# Side-chain edits in a minibinder against a STAS domain-containing protein

The target was a STAS domain-containing protein from Oceanospirillales.

Target sequence: MRAQAWLSGRQEISLSGEIDFDSAPALDGLVKSLLAQAPGITWTLNMDGVLRVNSVGLALLVEWKRFLEGQQGSIQVLEIPAELVDLARVCGLDEILRVL

Starting binder sequence: PEVLEKYRVKLKDITVYLEVIRAYDDGKFGVEVAFSRPEGPFLRLRIKAKSEENARRILSFFLDQVLAQQ

Computed backbone of the complex, before any changes:
């Protein structure tokens, strides 16, 4: 299933579908285009609709946080998938989870 | 950055490069995921690691998962 992103609220972007190495580039472009519409504000990234995510998902979350911080904005992740939390823990990346 | 280990994996219409790196500016280790098309690289993602061993562990997870998508 294709990964998608859309505005689901004034300061909320929702993600859906499967996030993997095939879908990551297109998803990155979509999310950054939405984030650019209101630079310098706090965003919520809702992952409730994500069906599957692998390690590239961690890299994307880190990138989007960096991207917004470069514009004096911030991002908060809602409904982070359990499999991504588990992966972060086994990779020794627990600190990433605390800043999300 | 200094590249300490690298892999190249071809998927459908993109190429994914996975690298263990050491940043020149602070000496810290990390993993870089780079996406490339025939016209060149277009996205690079980087995760900082706690150590070289941690970076290699992270890379092995990324590598296993990108290979599963071939």
């Amino acid at each position: 299933m294709r990964a998608q992103a859309w505005l689901s609220g004034r300061q909320e972007i929702s993600l859906s579908g499967e996030i993997d190495f095939d879908s990551a580039p297109a998803l990155d472009g979509l999310v950054k285009s939405l984030l650019a519409q209101a630079p310098g504000i706090t965003w919520t990234l809702n992952m409730d609709g994500v069906l599957r995510v692998n390690s590239v998902g961690l890299a994307l979350l880190v990138e989007w946080k960096r991207f917004l911080e470069g514009q004096q904005g911030s991002i908060q992740v809602l409904e982070i998938p359990a499999e991504l939390v588990d992966l972060a823990r086994v990779c020794g990346l627990d600190e990433i989870l605390r800043v999300l | 950055p200094e590249v300490l280990e690298k892999y190249r994996v071809k998927l459908k219409d993109i190429t994914v490069y996975l690298e263990v790196i050491r940043a020149y500016d602070d000496g810290k280790f990390g993993v870089e995921v780079a996406f490339s098309r025939p016209e060149g690289p277009f996205l690079r993602l980087r995760i900082k690691a706690k150590s070289e061993e941690n970076a290699r562990r992270i890379l092995s997870f990324f590598l296993d998962q990108v290979l599963a998508q071939q």

All structures and effects described here came from computational prediction, and none was measured.

## 1. p.Phe62Ile

In the starting design, the initial running best, the binder's helical Phe62 lay against target Phe21, Ser55 and Ala59. Replacing it with isoleucine was predicted to be severely damaging. Ile62 kept only Phe21, suggesting that a shorter, branched side chain could not span the surface the ring had covered.

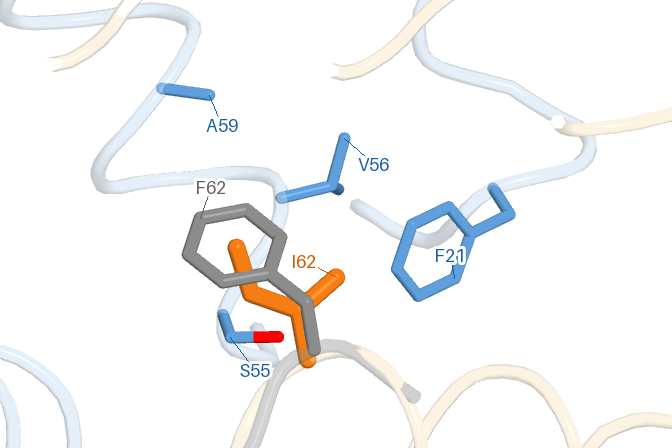
The p.Phe62Ile site, with the old side chain in gray, the new one in orange, and target Phe21, Ser55, Val56 and Ala59 in blue. These views use one predicted model apiece and draw its polar contacts as dashes; a bond that most other predictions lack is treated as absent in the text.

## 2. p.Asn54Gln

Binder Asn54, in the same helix, hydrogen-bonded to the backbone of target Cys91. Lengthening it to glutamine brought a large predicted loss. The variant could not be placed reliably on the target, but the extra methylene may have carried the amide past its backbone partner.

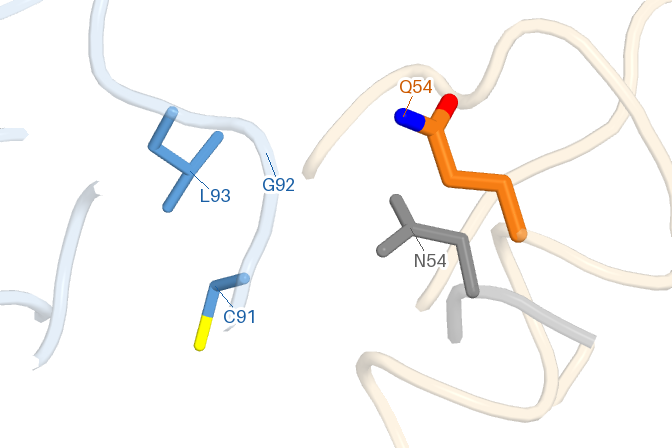
The p.Asn54Gln edit beside target Cys91, Gly92 and Leu93.

## 3. p.Gln69Asn

Near the helix's end, binder Gln69 touched target Asp20 and Phe21 and hydrogen-bonded to the target's Asp22, Asn54 and Phe21 backbone. Shortening it to asparagine was predicted to be highly damaging. No dependable arrangement emerged; the shorter amide probably could not reach all these partners together.

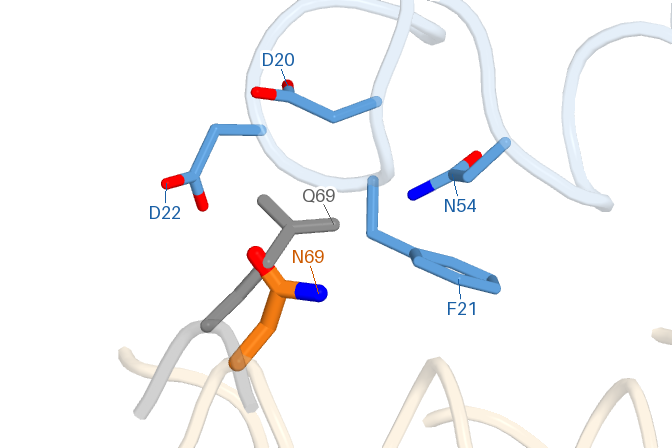
Target Asp20, Phe21, Asp22 and Asn54 around p.Gln69Asn.

## 4. p.Val16Phe

Val16, on the binder's second strand, rested against target Phe21. Phenylalanine here gave a large predicted loss. Its contacts were uncertain, although a bulky ring might have crowded the space occupied by Phe21.

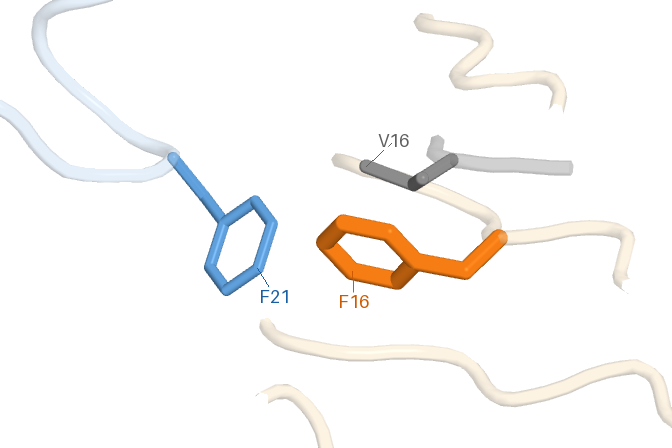
The p.Val16Phe edit next to target Phe21.

## 5. p.Phe35Lys

From the third strand, binder Phe35 contacted target Phe21 and Pro25. Its exchange for lysine was predicted to be strongly damaging. The binder's position became ill defined, plausibly because a flexible, charged side chain was a poor substitute for a flat face against two nonpolar rings.

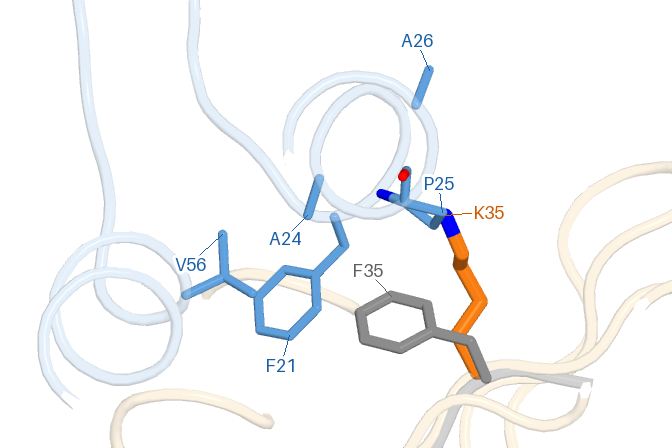
The p.Phe35Lys variant superimposed on the earlier design's pose, with target Phe21, Ala24, Pro25 and Val56.

## 6. p.Leu45Phe

Binder Leu45, on the fourth strand, met Ala59, Leu60 and Glu63 of a target helix. A large predicted loss followed its replacement by phenylalanine. No trustworthy contacts were obtained. Since both residues are hydrophobic, the ring's size or shape was the likelier cause.

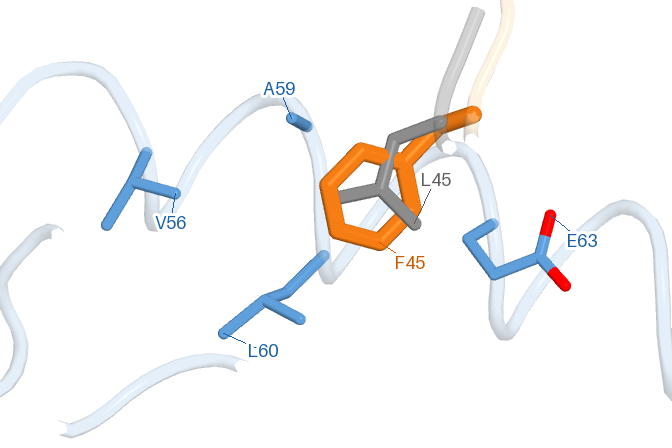
The p.Leu45Phe edit facing target Val56, Ala59, Leu60 and Glu63.

## 7. p.Phe62Trp

This edit enlarged the ring of binder Phe62, which covered target Phe21, Ser55 and Ala59. It was predicted to be severely damaging.

The binder shifted, and Trp62 touched target Ser55, Cys91 and Leu93, hydrogen-bonding to the Cys91 backbone. Binder Phe35 traded target Pro25 for Val56 and Ala59, binder Arg37 reached Pro25, and binder Leu43 left target Pro25 and Asp28. The indole apparently fitted only by displacing the interface, at a cost the new contacts did not repay.

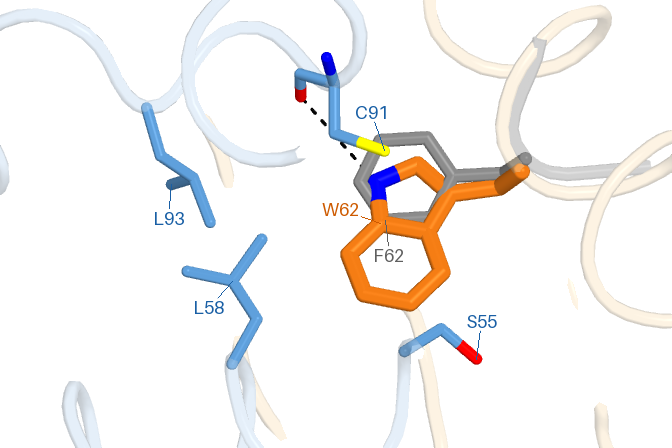
The p.Phe62Trp edit with the old binder superimposed on the new pose, near target Ser55, Leu58, Cys91 and Leu93.

## 8. p.Gln69Tyr

Tyrosine replaced binder Gln69, which linked the target's Asp20–Asp22 loop with target Asn54. The predicted loss was large. The complex was too uncertain to inspect, but a hydroxyl on a rigid ring probably could not reproduce the amide's hydrogen bonds.

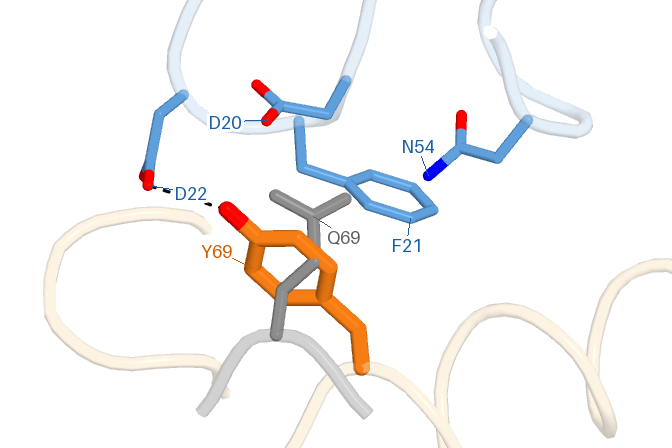
The p.Gln69Tyr edit among target Asp20, Phe21, Asp22 and Asn54.

## 9. p.Gln69His

Binder Gln69, with its hydrogen bonds to target Phe21, Asp22 and Asn54, was changed to histidine. The variant was predicted to be highly damaging. His69 touched and hydrogen-bonded to target Asp20 and Asp22 but no longer engaged Phe21 or Asn54, and binder Leu11 also lost Phe21. The particular partners of glutamine thus seemed to matter more than hydrogen bonding as such.

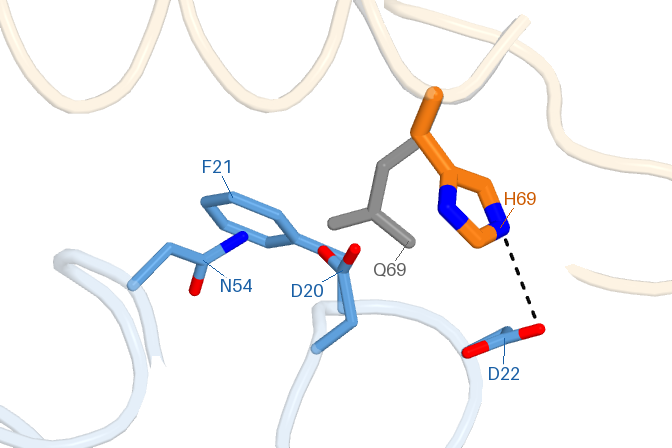
The p.Gln69His site with target Asp20, Phe21, Asp22 and Asn54.

## 10. p.Leu45Tyr

Tyrosine was introduced where binder Leu45 sat against target Ala59, Leu60 and Glu63. This produced a large predicted loss and left the docking unresolved. As with phenylalanine, an aromatic ring may have been too bulky to lie between strand and helix.

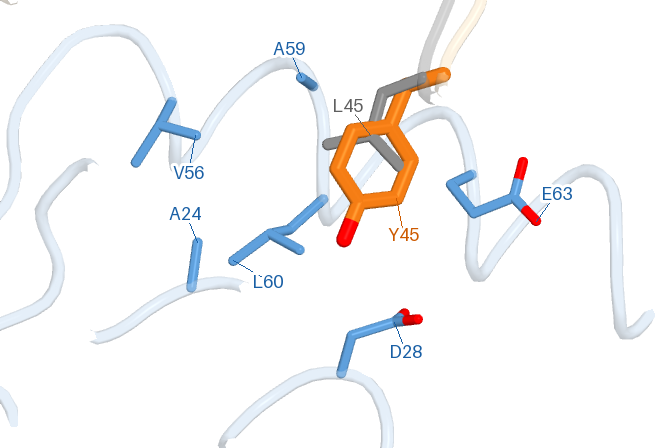
The p.Leu45Tyr edit near target Asp28, Ala59, Leu60 and Glu63.

## 11. p.Ile58Asp

Ile58, in the binder helix, leaned on target Cys91. Aspartate in its place was predicted to be strongly damaging. No reliable geometry resulted; the edit presumably removed hydrophobic contact while imposing the cost of burying a charge.

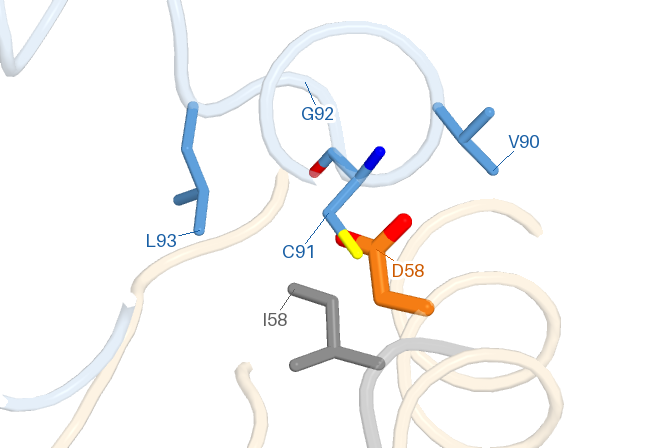
Target Val90, Cys91, Gly92 and Leu93 beside p.Ile58Asp.

## 12. p.Val33Leu

Binder Val33, on the third strand, only grazed target Phe21. Extending it to leucine caused a large predicted loss, with no credible placement of the binder. The faint original contact did not explain so great an effect, though leucine might have disturbed the binder's own packing around Phe21.

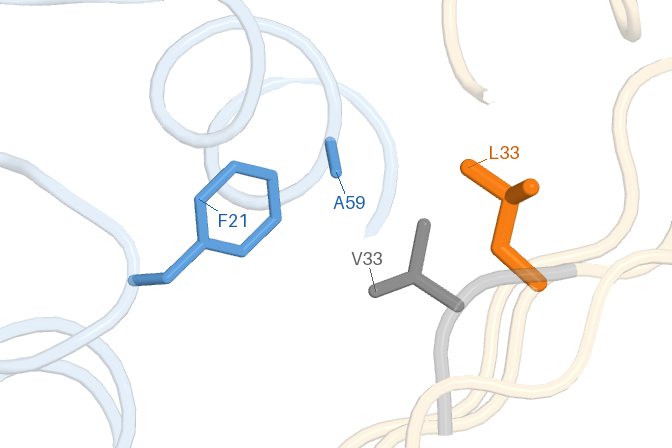
The p.Val33Leu edit with target Phe21 and Ala59.

## 13. p.Gln69Trp

Tryptophan took the place of binder Gln69 among target Asp20, Phe21, Asp22 and Asn54. The edit was predicted to be severely damaging, and new contacts could not be assigned. An indole is bulky and lacks the amide's acceptor oxygen, which likely made it unsuitable for this polar site.

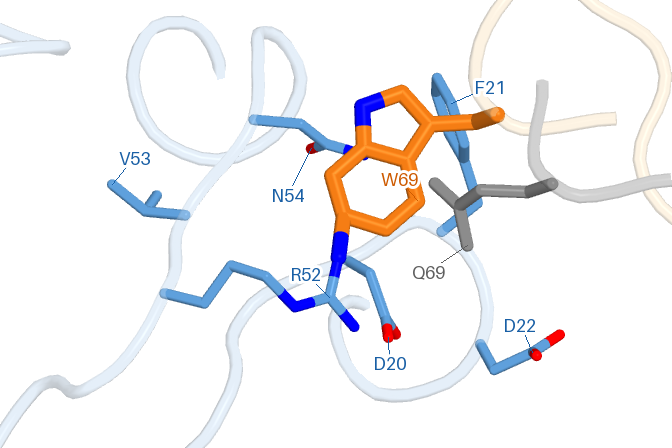
The p.Gln69Trp edit near target Asp20, Phe21, Asp22, Arg52 and Asn54.

## 14. p.Val16Ser

Binder Val16, a neighbor of target Phe21, was changed to the smaller, polar serine. The result was a large predicted loss and an uncertain binding mode. Together with the phenylalanine variant, this suggested that position 16 needed both modest size and nonpolar character.

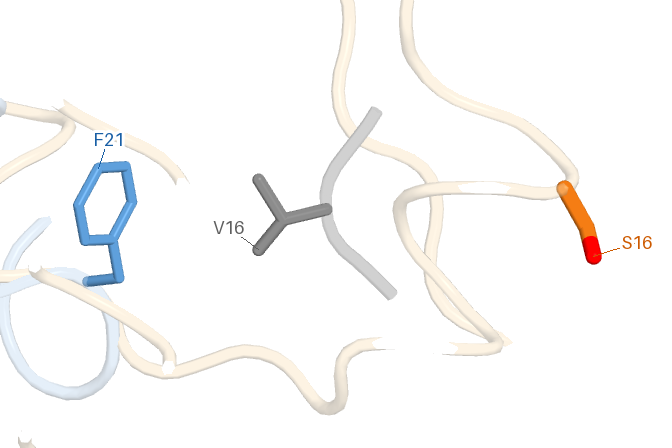
The p.Val16Ser variant overlaid on the earlier design's pose, beside target Phe21.

## 15. p.Leu11Ile

Leu11, in a binder loop, contacted target Phe21. Isoleucine was predicted to be tolerated, with essentially no change, so the starting design remained the running best. Ile11 only brushed Phe21, while target Asp22 gained a salt bridge with binder Lys12 and lost its hydrogen bond to binder Gln69. These changes may have roughly cancelled.

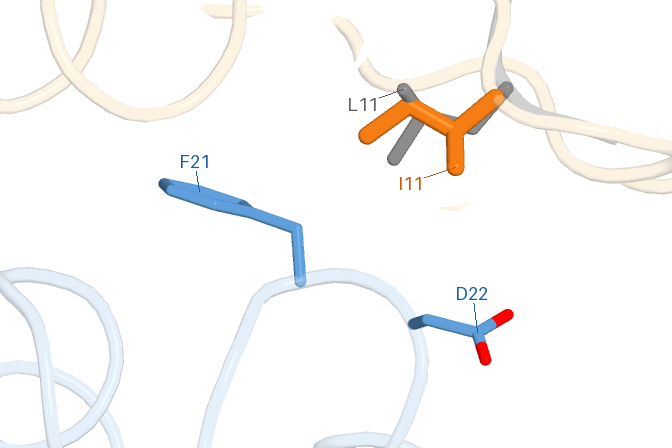
The p.Leu11Ile edit next to target Phe21 and Asp22.

## 16. p.Val66Ala

Binder Val66 faced target Phe21 from the helix. Trimming it to alanine was predicted to be advantageous, and this variant became the running best. Ala66 still touched Phe21, so the contacts alone did not explain the gain. A smaller side chain may have accommodated the ring more easily, and alanine also favors helices more than valine does.

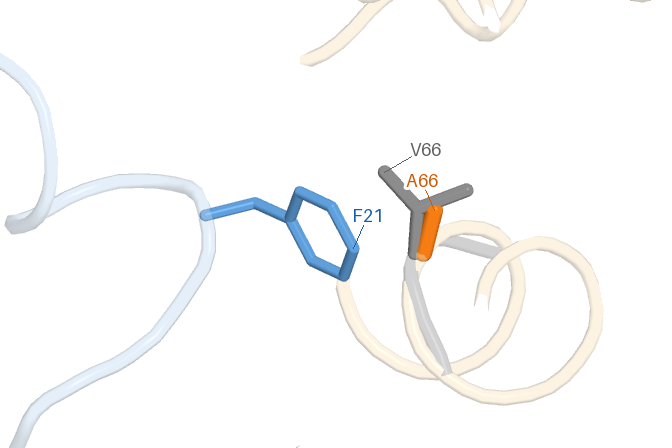
Target Phe21 beside p.Val66Ala.

## 17. p.Leu45Glu

With Ala66 carried forward, glutamate replaced binder Leu45 against target Ala59, Leu60 and Glu63. Relative to the running best, the predicted loss was large. No well-defined complex was found, possibly because the carboxylate suited the nonpolar residues poorly and was repelled by Glu63.

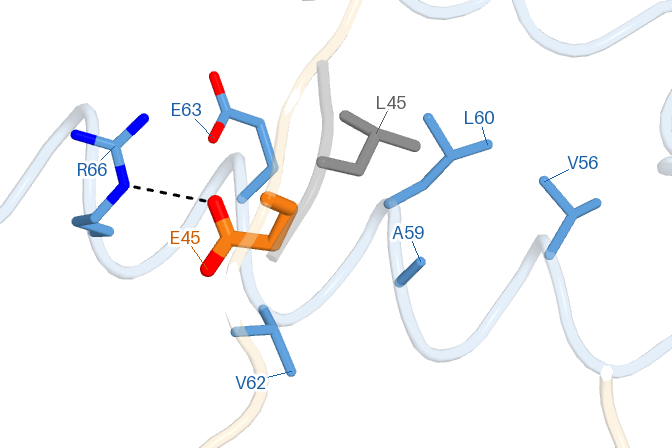
The p.Leu45Glu edit facing target Ala59, Leu60, Glu63 and Arg66.

## 18. p.Phe62Asp

Also on the Ala66 background, aspartate replaced binder Phe62, the ring spanning target Phe21, Ser55 and Ala59. This was predicted to be highly damaging.

Asp62 retained Phe21 and hydrogen-bonded to Ser55 but lost Ala59, and binder Leu18 reached Phe21. Binder Phe35 lost target Ala24, while binder Lys50 and Asn54 lost their hydrogen bonds to the backbone of target Gly92 and Cys91, respectively. The phenyl ring therefore seemed to help seat the wider interface.

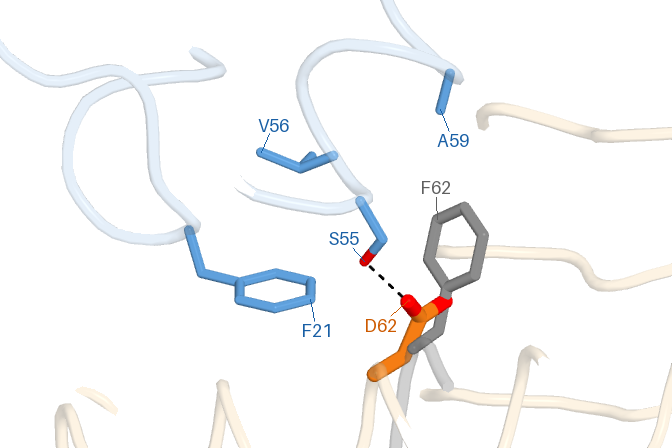
The p.Phe62Asp edit with target Phe21, Ser55, Val56 and Ala59.

## 19. p.Phe61Val

In the binder helix, Phe61 lay against target Leu87, Val90 and Cys91. Valine here, alongside Ala66, gave a predicted gain and was kept. Val61 touched only Cys91, while binder Gln65 gained contact with Leu87. Removing the ring may have relieved crowding and let the helix settle more comfortably.

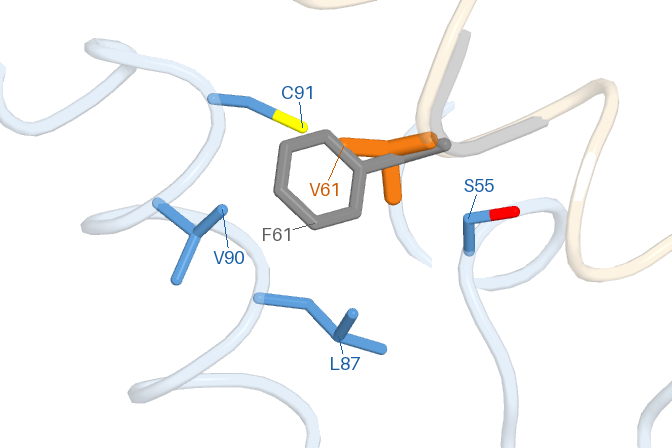
The p.Phe61Val edit near target Ser55, Leu87, Val90 and Cys91.

## The resulting design and the target's preferences

The best design overall was p.Phe61Val/p.Val66Ala, which showed a large predicted gain over the start and a confidently modelled interface.

Final binder sequence: PEVLEKYRVKLKDITVYLEVIRAYDDGKFGVEVAFSRPEGPFLRLRIKAKSEENARRILSVFLDQALAQQ

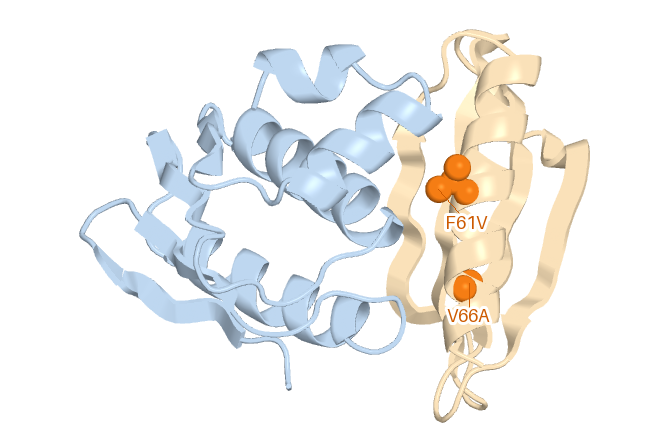
The whole final complex, with the target in pale blue, the binder in pale orange and the p.Phe61Val/p.Val66Ala side chains as orange spheres.

The predictions favored a closely fitted nonpolar pocket around target Phe21, formed by binder Leu11, Val16, Val33, Phe35, Phe62 and Ala66. Among the residues tried, they preferred phenylalanine at 35 and 62, valine at 16 and 33, and alanine at 66, while 11 accepted leucine or isoleucine. Beside this pocket, they favored leucine at binder position 45 against the target helix, and isoleucine at 58 with a compact valine at 61 against target Cys91.

Hydrogen bonds flanked this core. The models preferred glutamine at binder position 69, linking the target's Phe21 loop to target Asn54, and asparagine at binder position 54 for the Cys91 backbone. Binder Lys50, Arg57 and Gln65 added hydrogen bonds, and Phe42, Leu43 and Ile47 added packing, but these positions were not varied.

The predictions disfavored charges at binder positions 35, 45, 58 and 62, serine at 16, extra bulk at 16, 33, 45 and 62, rings at 69, and altered amide length at 54 or 69. They favored preserving the central rings and the hydrogen-bond geometry, with small nonpolar side chains at helix positions 61 and 66.